The target was a CSD domain-containing protein.

Target sequence: MPTGKVKFYDDEKGFGFISSDDGQEVFLHASALPAGAVVKAGSRLEFGIADGKRGAQALSVRVLEAPPSLVKLKRKSADDMAIIVEDLVKLLDGIGANLRRGKYPDRAHGAKIAAVLRRVADDLDA

Starting minibinder sequence: SAARRRRGRRLFRVFAMAADLYEDEEEVEEVVEIFREVFREEGLGDIFEEEVREFLRERRRRRQ

Computed backbone of the complex, before any changes:
Amino acid sequence: MPTGKVKFYDDEKGFGFISSDDGQEVFLHASALPAGAVVKAGSRLEFGIADGKRGAQALSVRVLEAPPSLVKLKRKSADDMAIIVEDLVKLLDGIGANLRRGKYPDRAHGAKIAAVLRRVADDLDA
Amino acid sequence: SAARRRRGRRLFRVFAMAADLYEDEEEVEEVVEIFREVFREEGLGDIFEEEVREFLRERRRRRQ
Repeated sequence: MPTGKVKFYDDEKGFGFISSDDGQEVFLHASALPAGAVVKAGSRLEFGIADGKRGAQALSVRVLEAPPSLVKLKRKSADDMAIIVEDLVKLLDGIGANLRRGKYPDRAHGAKIAAVLRRVADDLDA
Repeated sequence: SAARRRRGRRLFRVFAMAADLYEDEEEVEEVVEIFREVFREEGLGDIFEEEVREFLRERRRRRQ
């Protein structure tokens, strides 16, 4: 069974293409996707190929993996996120107190805080 | 290189299939712009620009 990764997919126009593991560029039309399937760049698919004079086109697509950017598989429950947010509030409160005294966190601590903020933002923005 | 040009031709066939979904020139121009960016990101922009002009000329001729 051919497999590959979606390189590009436009939801509004209903097409994209797959870069197959054997090096082909394969046209993907929305009609080849199972009902309710969601694909984005990075999605891994298993598919048949119709290979004609115009080029290779995907058939009978099955989604194998969540795209690297899909957060549904990595999204924490609301309960887990509430715990993280509560801890973040306490952390930020401490930072604020120090900033009012004219003190930034040291570089290592500042980098850790920044990483946590970015991760929380990504999870909320899902 | 020959491998690069071969890859470019395969990707151009994908573009051609996408463009052929539409009759409306405005929609085809949207597909052209989408794929111009795709080819640029893949490092194949020169190949796209070489091929797209003739493709559109041939397409227009077929529809007249």

All structures were computer models, and their effects on binding were predicted rather than measured.

## Step 1: Position 17

The substitution p.Met17Gln, in the binder's first helix, came out ahead of the starting design in the prediction. Methionine had rested against target Phe27, Arg54 and Gly55. Glutamine kept the Phe27 and Arg54 contacts and added a hydrogen bond to the backbone of target Ala56, which probably explained the gain. Elsewhere, binder Ala16 and Arg62 approached target Arg54, and binder Tyr22 lost its hydrogen bond to the target Lys13 backbone. This variant became the current lead.

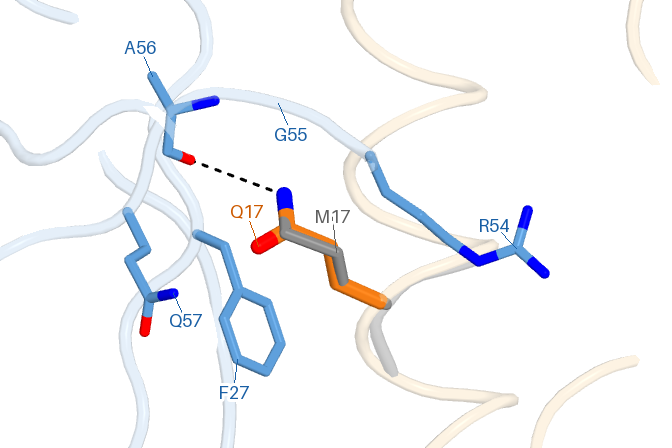
The p.Met17Gln site, with the old side chain gray, the new one orange, and target Phe27, Arg54, Gly55, Ala56 and Gln57 blue. The close-ups each come from a single predicted structure, whose polar contacts are dashed; some don't hold up in repeat predictions, and the text doesn't count them.

## Step 2: Positions 22 and 30

Together, p.Tyr22Arg in a loop and p.Glu30Leu in the second helix were predicted to weaken binding greatly. Binder Tyr22 had grazed target Lys13 and Phe15, while Glu30 had formed a salt bridge with that lysine. The variant could not be placed reliably, perhaps because it both removed a negative charge and added a positive one near the lysine.

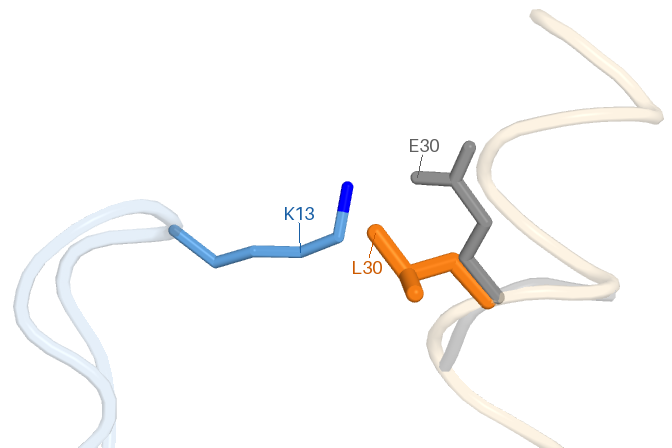
The p.Glu30Leu substitution, overlaid on the earlier pose beside target Lys13.

## Step 3: Position 38

In the second helix, p.Val38Met fell far behind the current lead in the prediction. Both side chains lay against target Phe8 and Phe17, and binder Leu21 and Tyr22 even gained interactions, so the contacts did not explain the loss. Compact valine may have suited this aromatic surface better than flexible methionine.

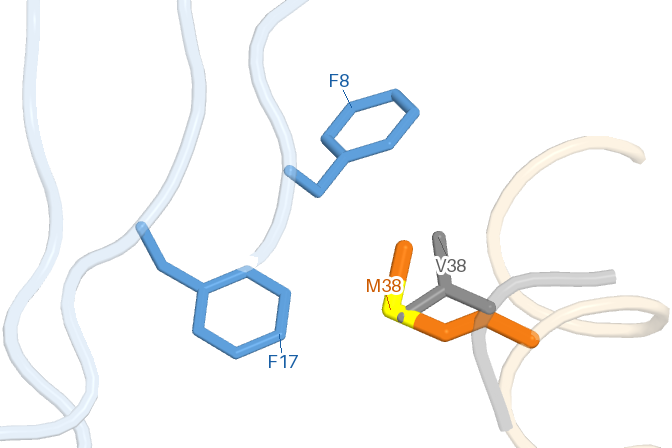
The p.Val38Met site with target Phe8 and Phe17.

## Step 4: Position 10

Predicted binding was essentially unchanged by p.Arg10His in the first helix. Arginine had contacted target Glu25 and hydrogen-bonded to the Gly23 backbone. Histidine lost that bond but leaned on target Gln24 and Glu25, apparently an even exchange, and was not adopted.

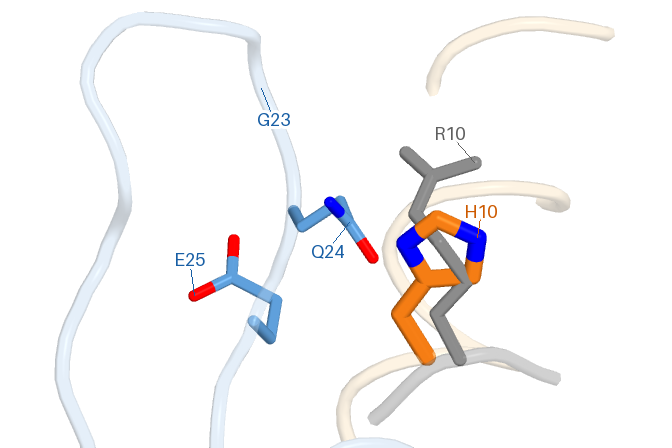
The p.Arg10His site with target Gly23, Gln24 and Glu25.

## Step 5: Position 17

The prediction put p.Gln17Phe far behind the current lead. Glutamine had combined packing against target Phe27 and Arg54 with a hydrogen bond to the Ala56 backbone. No dependable pose emerged with phenylalanine, whose ring could not supply that bond and may have been too bulky.

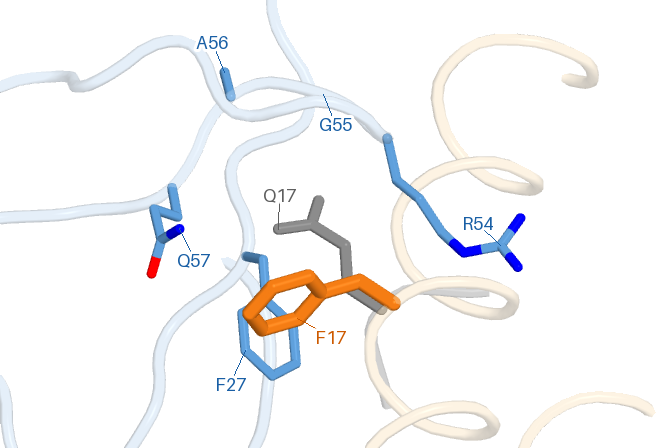
The p.Gln17Phe substitution, overlaid on the earlier pose near target Phe27, Arg54 and Ala56.

## Step 6: Position 14

The first-helix substitution p.Val14Leu was predicted to weaken binding sharply. Leucine kept valine's contacts with target Phe17, Glu25 and Phe27 and also reached Val26. Nearby, binder Arg10 traded its packing on target Glu25 and its hydrogen bond to Gly23 for a salt bridge with Glu25. The larger side chain may have disturbed an already close fit.

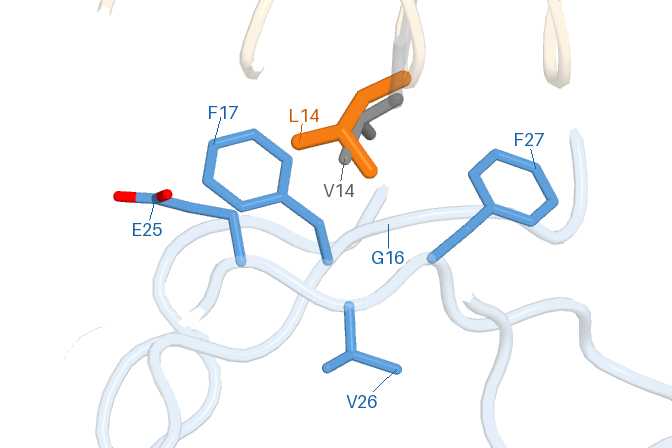
The p.Val14Leu site with target Phe17, Glu25, Val26 and Phe27.

## Step 7: Positions 17 and 34

Combining p.Gln17Leu with the second-helix substitution p.Ile34Arg left the design far behind in the prediction. Its position on the target was uncertain. Leucine could not reproduce glutamine's hydrogen bond to target Ala56, and arginine put a positive charge where isoleucine had touched target Phe8 and the positively charged Lys13. Either change could have been responsible.

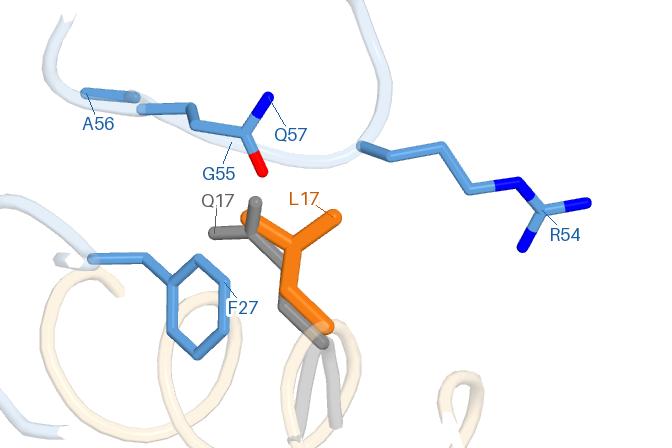
The p.Gln17Leu site with target Phe27, Arg54 and Ala56.

## Step 8: Positions 7 and 42

Much weaker binding was predicted for p.Arg7Phe with p.Glu42Leu, in the first and second helices respectively. Binder Arg7 had only brushed target Glu25, whereas binder Glu42 had formed a salt bridge with target Lys7. The variant had no reliable pose. Losing that charge pair was a plausible cause, although neither substitution was tested alone.

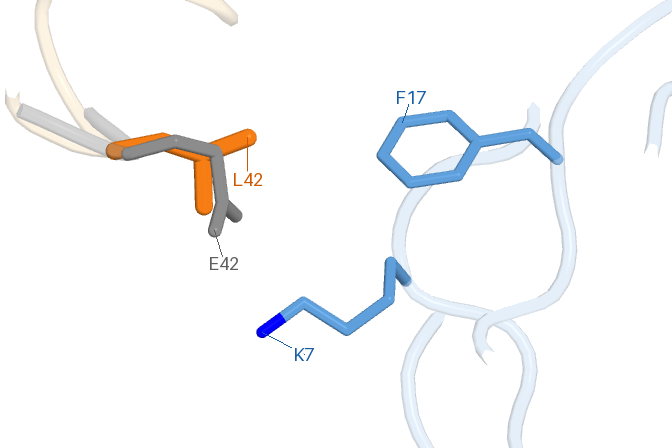
The p.Glu42Leu substitution, overlaid on the earlier pose beside target Lys7 and Phe17.

## Step 9: Positions 17 and 55

The reversion p.Gln17Met, paired with p.Phe55Leu in the third helix, came out far behind in the prediction. Methionine again met target Phe27, Arg54 and Gly55 without bonding to Ala56, while leucine retained little of phenylalanine's contact with Arg54. The first step suggested that the reversion contributed, but the share due to leucine remained unknown.

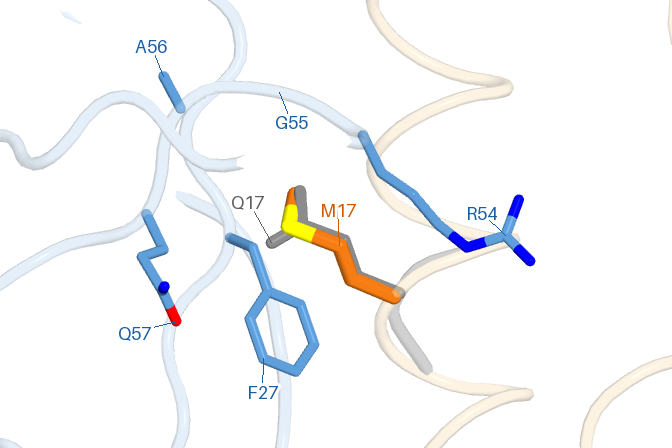
The p.Gln17Met site with target Phe27, Arg54, Gly55 and Ala56.

## Step 10: Positions 22 and 35

Together, p.Tyr22Glu in the loop and p.Phe35Trp in the second helix were predicted to strengthen binding. Binder Phe35 had touched only target Phe15, whereas tryptophan spanned Phe8, Phe15 and Phe17. Binder Glu22 made only glancing contact with target Lys13, although their charges were complementary. Among other shifts, binder Gln17 gained a hydrogen bond to the target Arg54 backbone. Broader coverage of the aromatic strands was a plausible explanation, but the two effects could not be separated. Both substitutions entered the current lead.

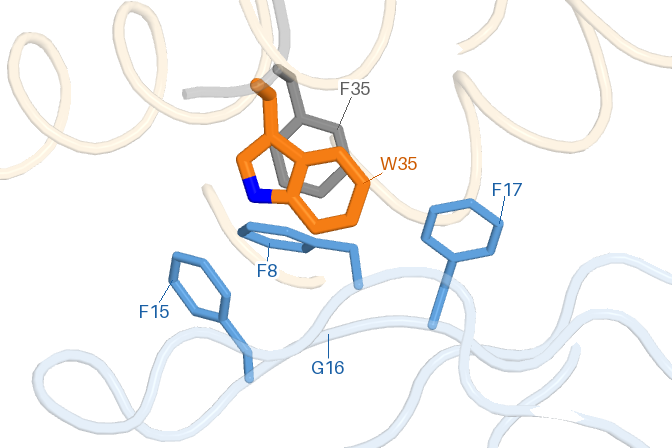
The p.Phe35Trp site with target Phe8, Phe15, Gly16 and Phe17.

## Step 11: Position 13

With p.Arg13Gly in the first helix, the design dropped far behind the current lead in the prediction. Arginine had scarcely reached target Arg54, so lost contact hardly explained why the variant lacked a dependable pose. Glycine can destabilize a helix, which may have mattered in this particular sequence.

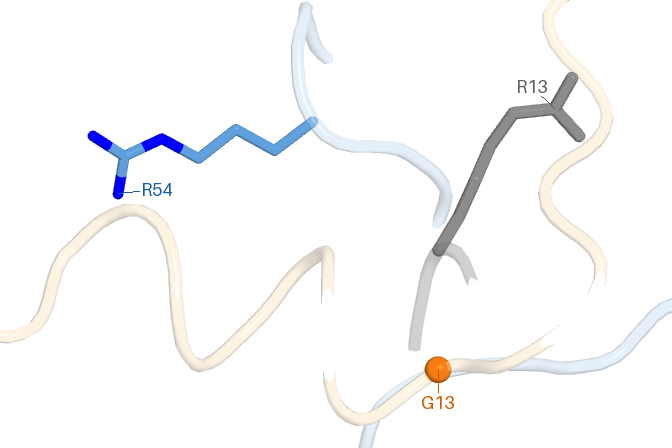
The p.Arg13Gly substitution, overlaid on the earlier pose beside target Arg54.

## Step 12: Positions 17 and 32

Pairing p.Gln17Met with the second-helix substitution p.Val32Ile was predicted to weaken binding. Methionine lay against target Phe27, Arg54 and Gly55 but lacked glutamine's hydrogen bonds to the Arg54 and Ala56 backbone. Binder position 32 made no persistent target contact with either side chain, making the lost bonds the likelier, though unproven, cause.

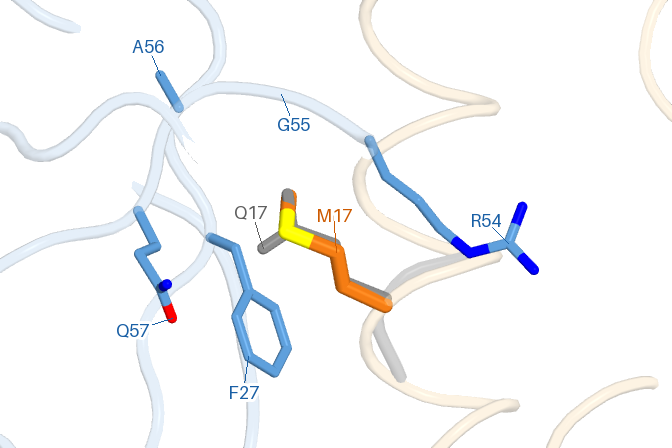
The p.Gln17Met site with target Phe27, Arg54, Gly55 and Ala56.

## Step 13: Position 2

Near the start of the first helix, p.Ala2Arg came out about level with the current lead in the prediction. Neither residue engaged the target consistently, and alanine was retained.

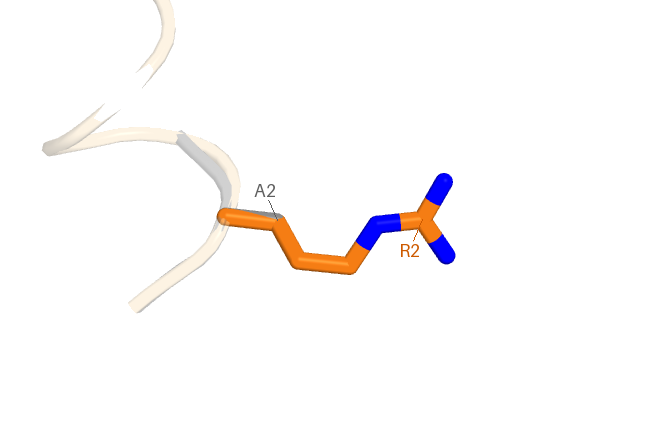
The p.Ala2Arg site, with no target residue near enough to be shown.

## Step 14: Position 18

A large loss of binding was predicted for p.Ala18Val in the first helix. Alanine had sat against target Phe15 and Phe27, and the valine variant could not be positioned with confidence. The helix probably approached these rings too closely to admit a branched side chain.

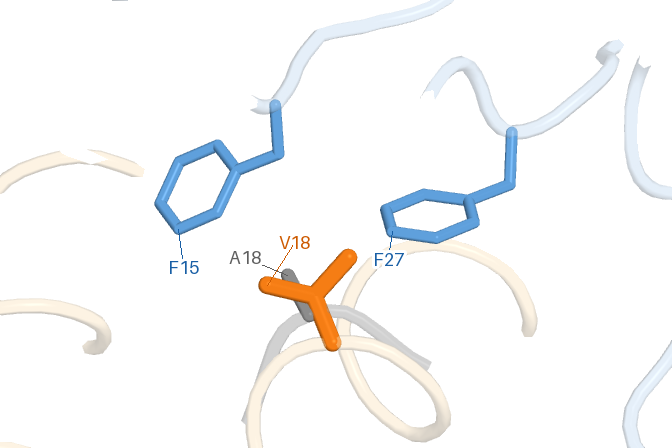
The p.Ala18Val substitution, overlaid on the earlier pose beside target Phe15 and Phe27.

## Step 15: Position 10

The charge reversal p.Arg10Glu came out ahead in the prediction and was carried forward. Arginine had formed a salt bridge with target Glu25 and a hydrogen bond to the Gly23 backbone. Glutamate gave up both, but stayed against Glu25 and hydrogen-bonded to its backbone. Binder Ala16 regained contact with target Arg54, while binder Gln17 lost its bond to that residue. Side-chain charge alone would have argued against glutamate, so the new bond to the strand, which histidine had not made either, may have mattered more.

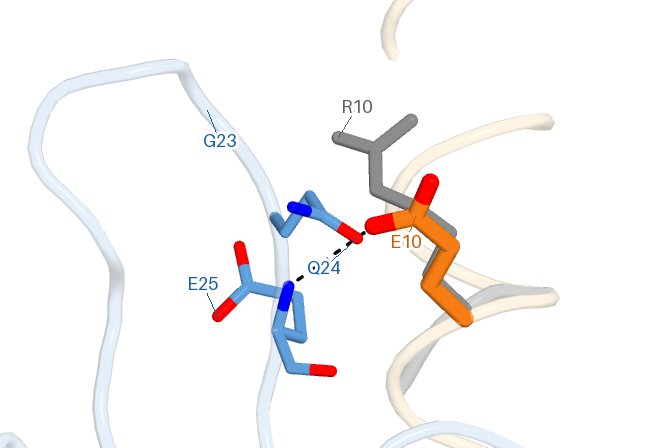
The p.Arg10Glu site with target Gly23, Gln24 and Glu25.

## Step 16: Position 13

Repeated on the current lead, p.Arg13Gly was predicted to strengthen binding and was kept. Arginine had by now settled against target Arg54; glycine only skimmed it, and binder Val14 regained contact with target Phe17. Relief of repulsion between the arginines may have helped. The same substitution had fallen far behind in step 11, when the only sequence difference was arginine at binder position 10. Its effect therefore depended on that neighbor, one helical turn away, for reasons the contacts did not fully reveal.

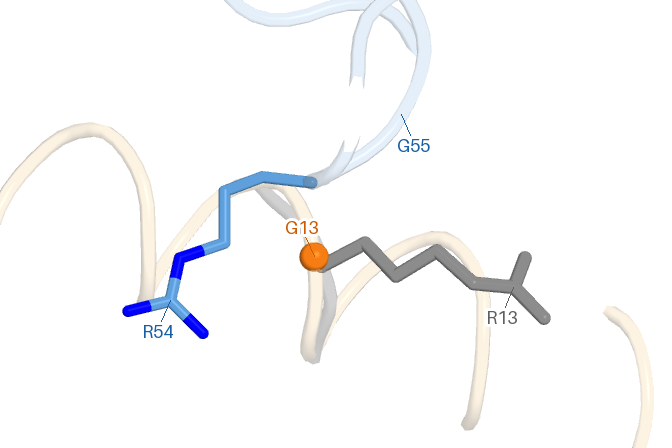
The p.Arg13Gly site with target Arg54 and Gly55.

## Step 17: Position 14

The prediction placed p.Val14Trp far behind the current lead. Valine had nestled among target Phe17, Glu25, Val26 and Phe27, whereas tryptophan yielded no trustworthy pose. As with leucine, the likely difficulty was excess bulk in a confined site.

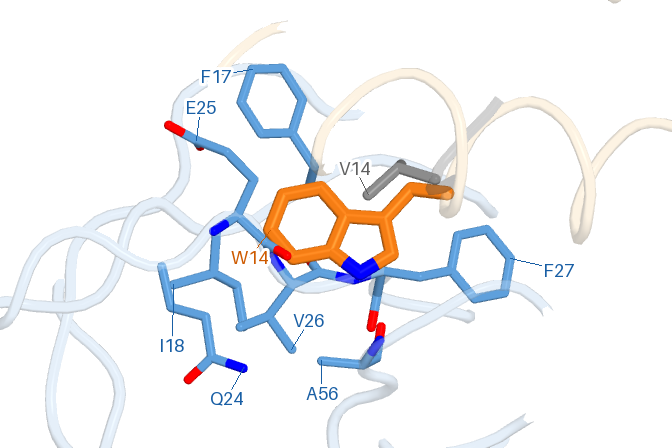
The p.Val14Trp substitution, overlaid on the earlier pose near target Phe17, Glu25, Val26 and Phe27.

## The resulting design and the target's preferences

The best design arose in step 16 and came out far ahead of the start in the prediction, with a confidently modelled interface. It carried p.Arg10Glu, p.Arg13Gly, p.Met17Gln, p.Tyr22Glu and p.Phe35Trp.

Final sequence: SAARRRRGRELFGVFAQAADLEEDEEEVEEVVEIWREVFREEGLGDIFEEEVREFLRERRRRRQ

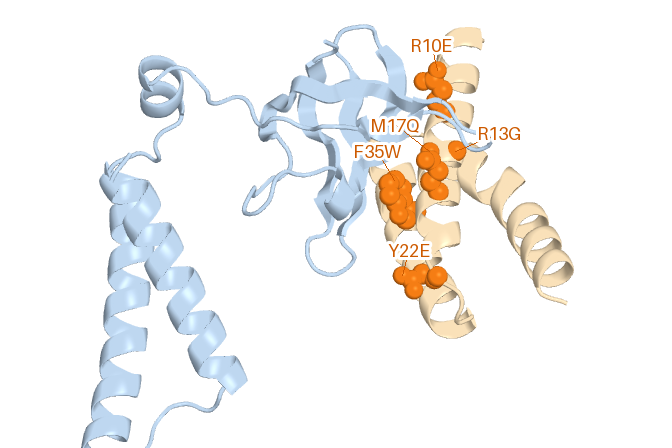
The final complex, with the target pale blue, the binder pale orange and the substituted side chains as orange spheres.

The predictions favored a binder that covered target Phe8, Phe15, Phe17 and Phe27 with closely sized hydrophobic side chains. In the binder, this meant small residues at Val14 and Ala18 and a compact one at Val38, supported by Leu11, Val31 and Ile34. A large aromatic ring was accommodated at position 35, although Trp35 was assessed only alongside Glu22.

Around this core, the predictions favored polar side chains able to bond to the target backbone, as binder Gln17 did at target Ala56 and binder Glu10 at target Glu25. The binder's acidic Asp20, Glu30 and Glu42 paired with target Arg54, Lys13 and Lys7, respectively. Glycine at binder position 13 was favored only once Glu10 was present.

The predictions argued against added bulk at binder positions 14, 18 and 38, and against hydrophobic replacements for Gln17. On the less certain evidence of paired substitutions, they also disfavored removing the binder's acidic groups at positions 30 and 42 or placing positive charge beside target Lys13.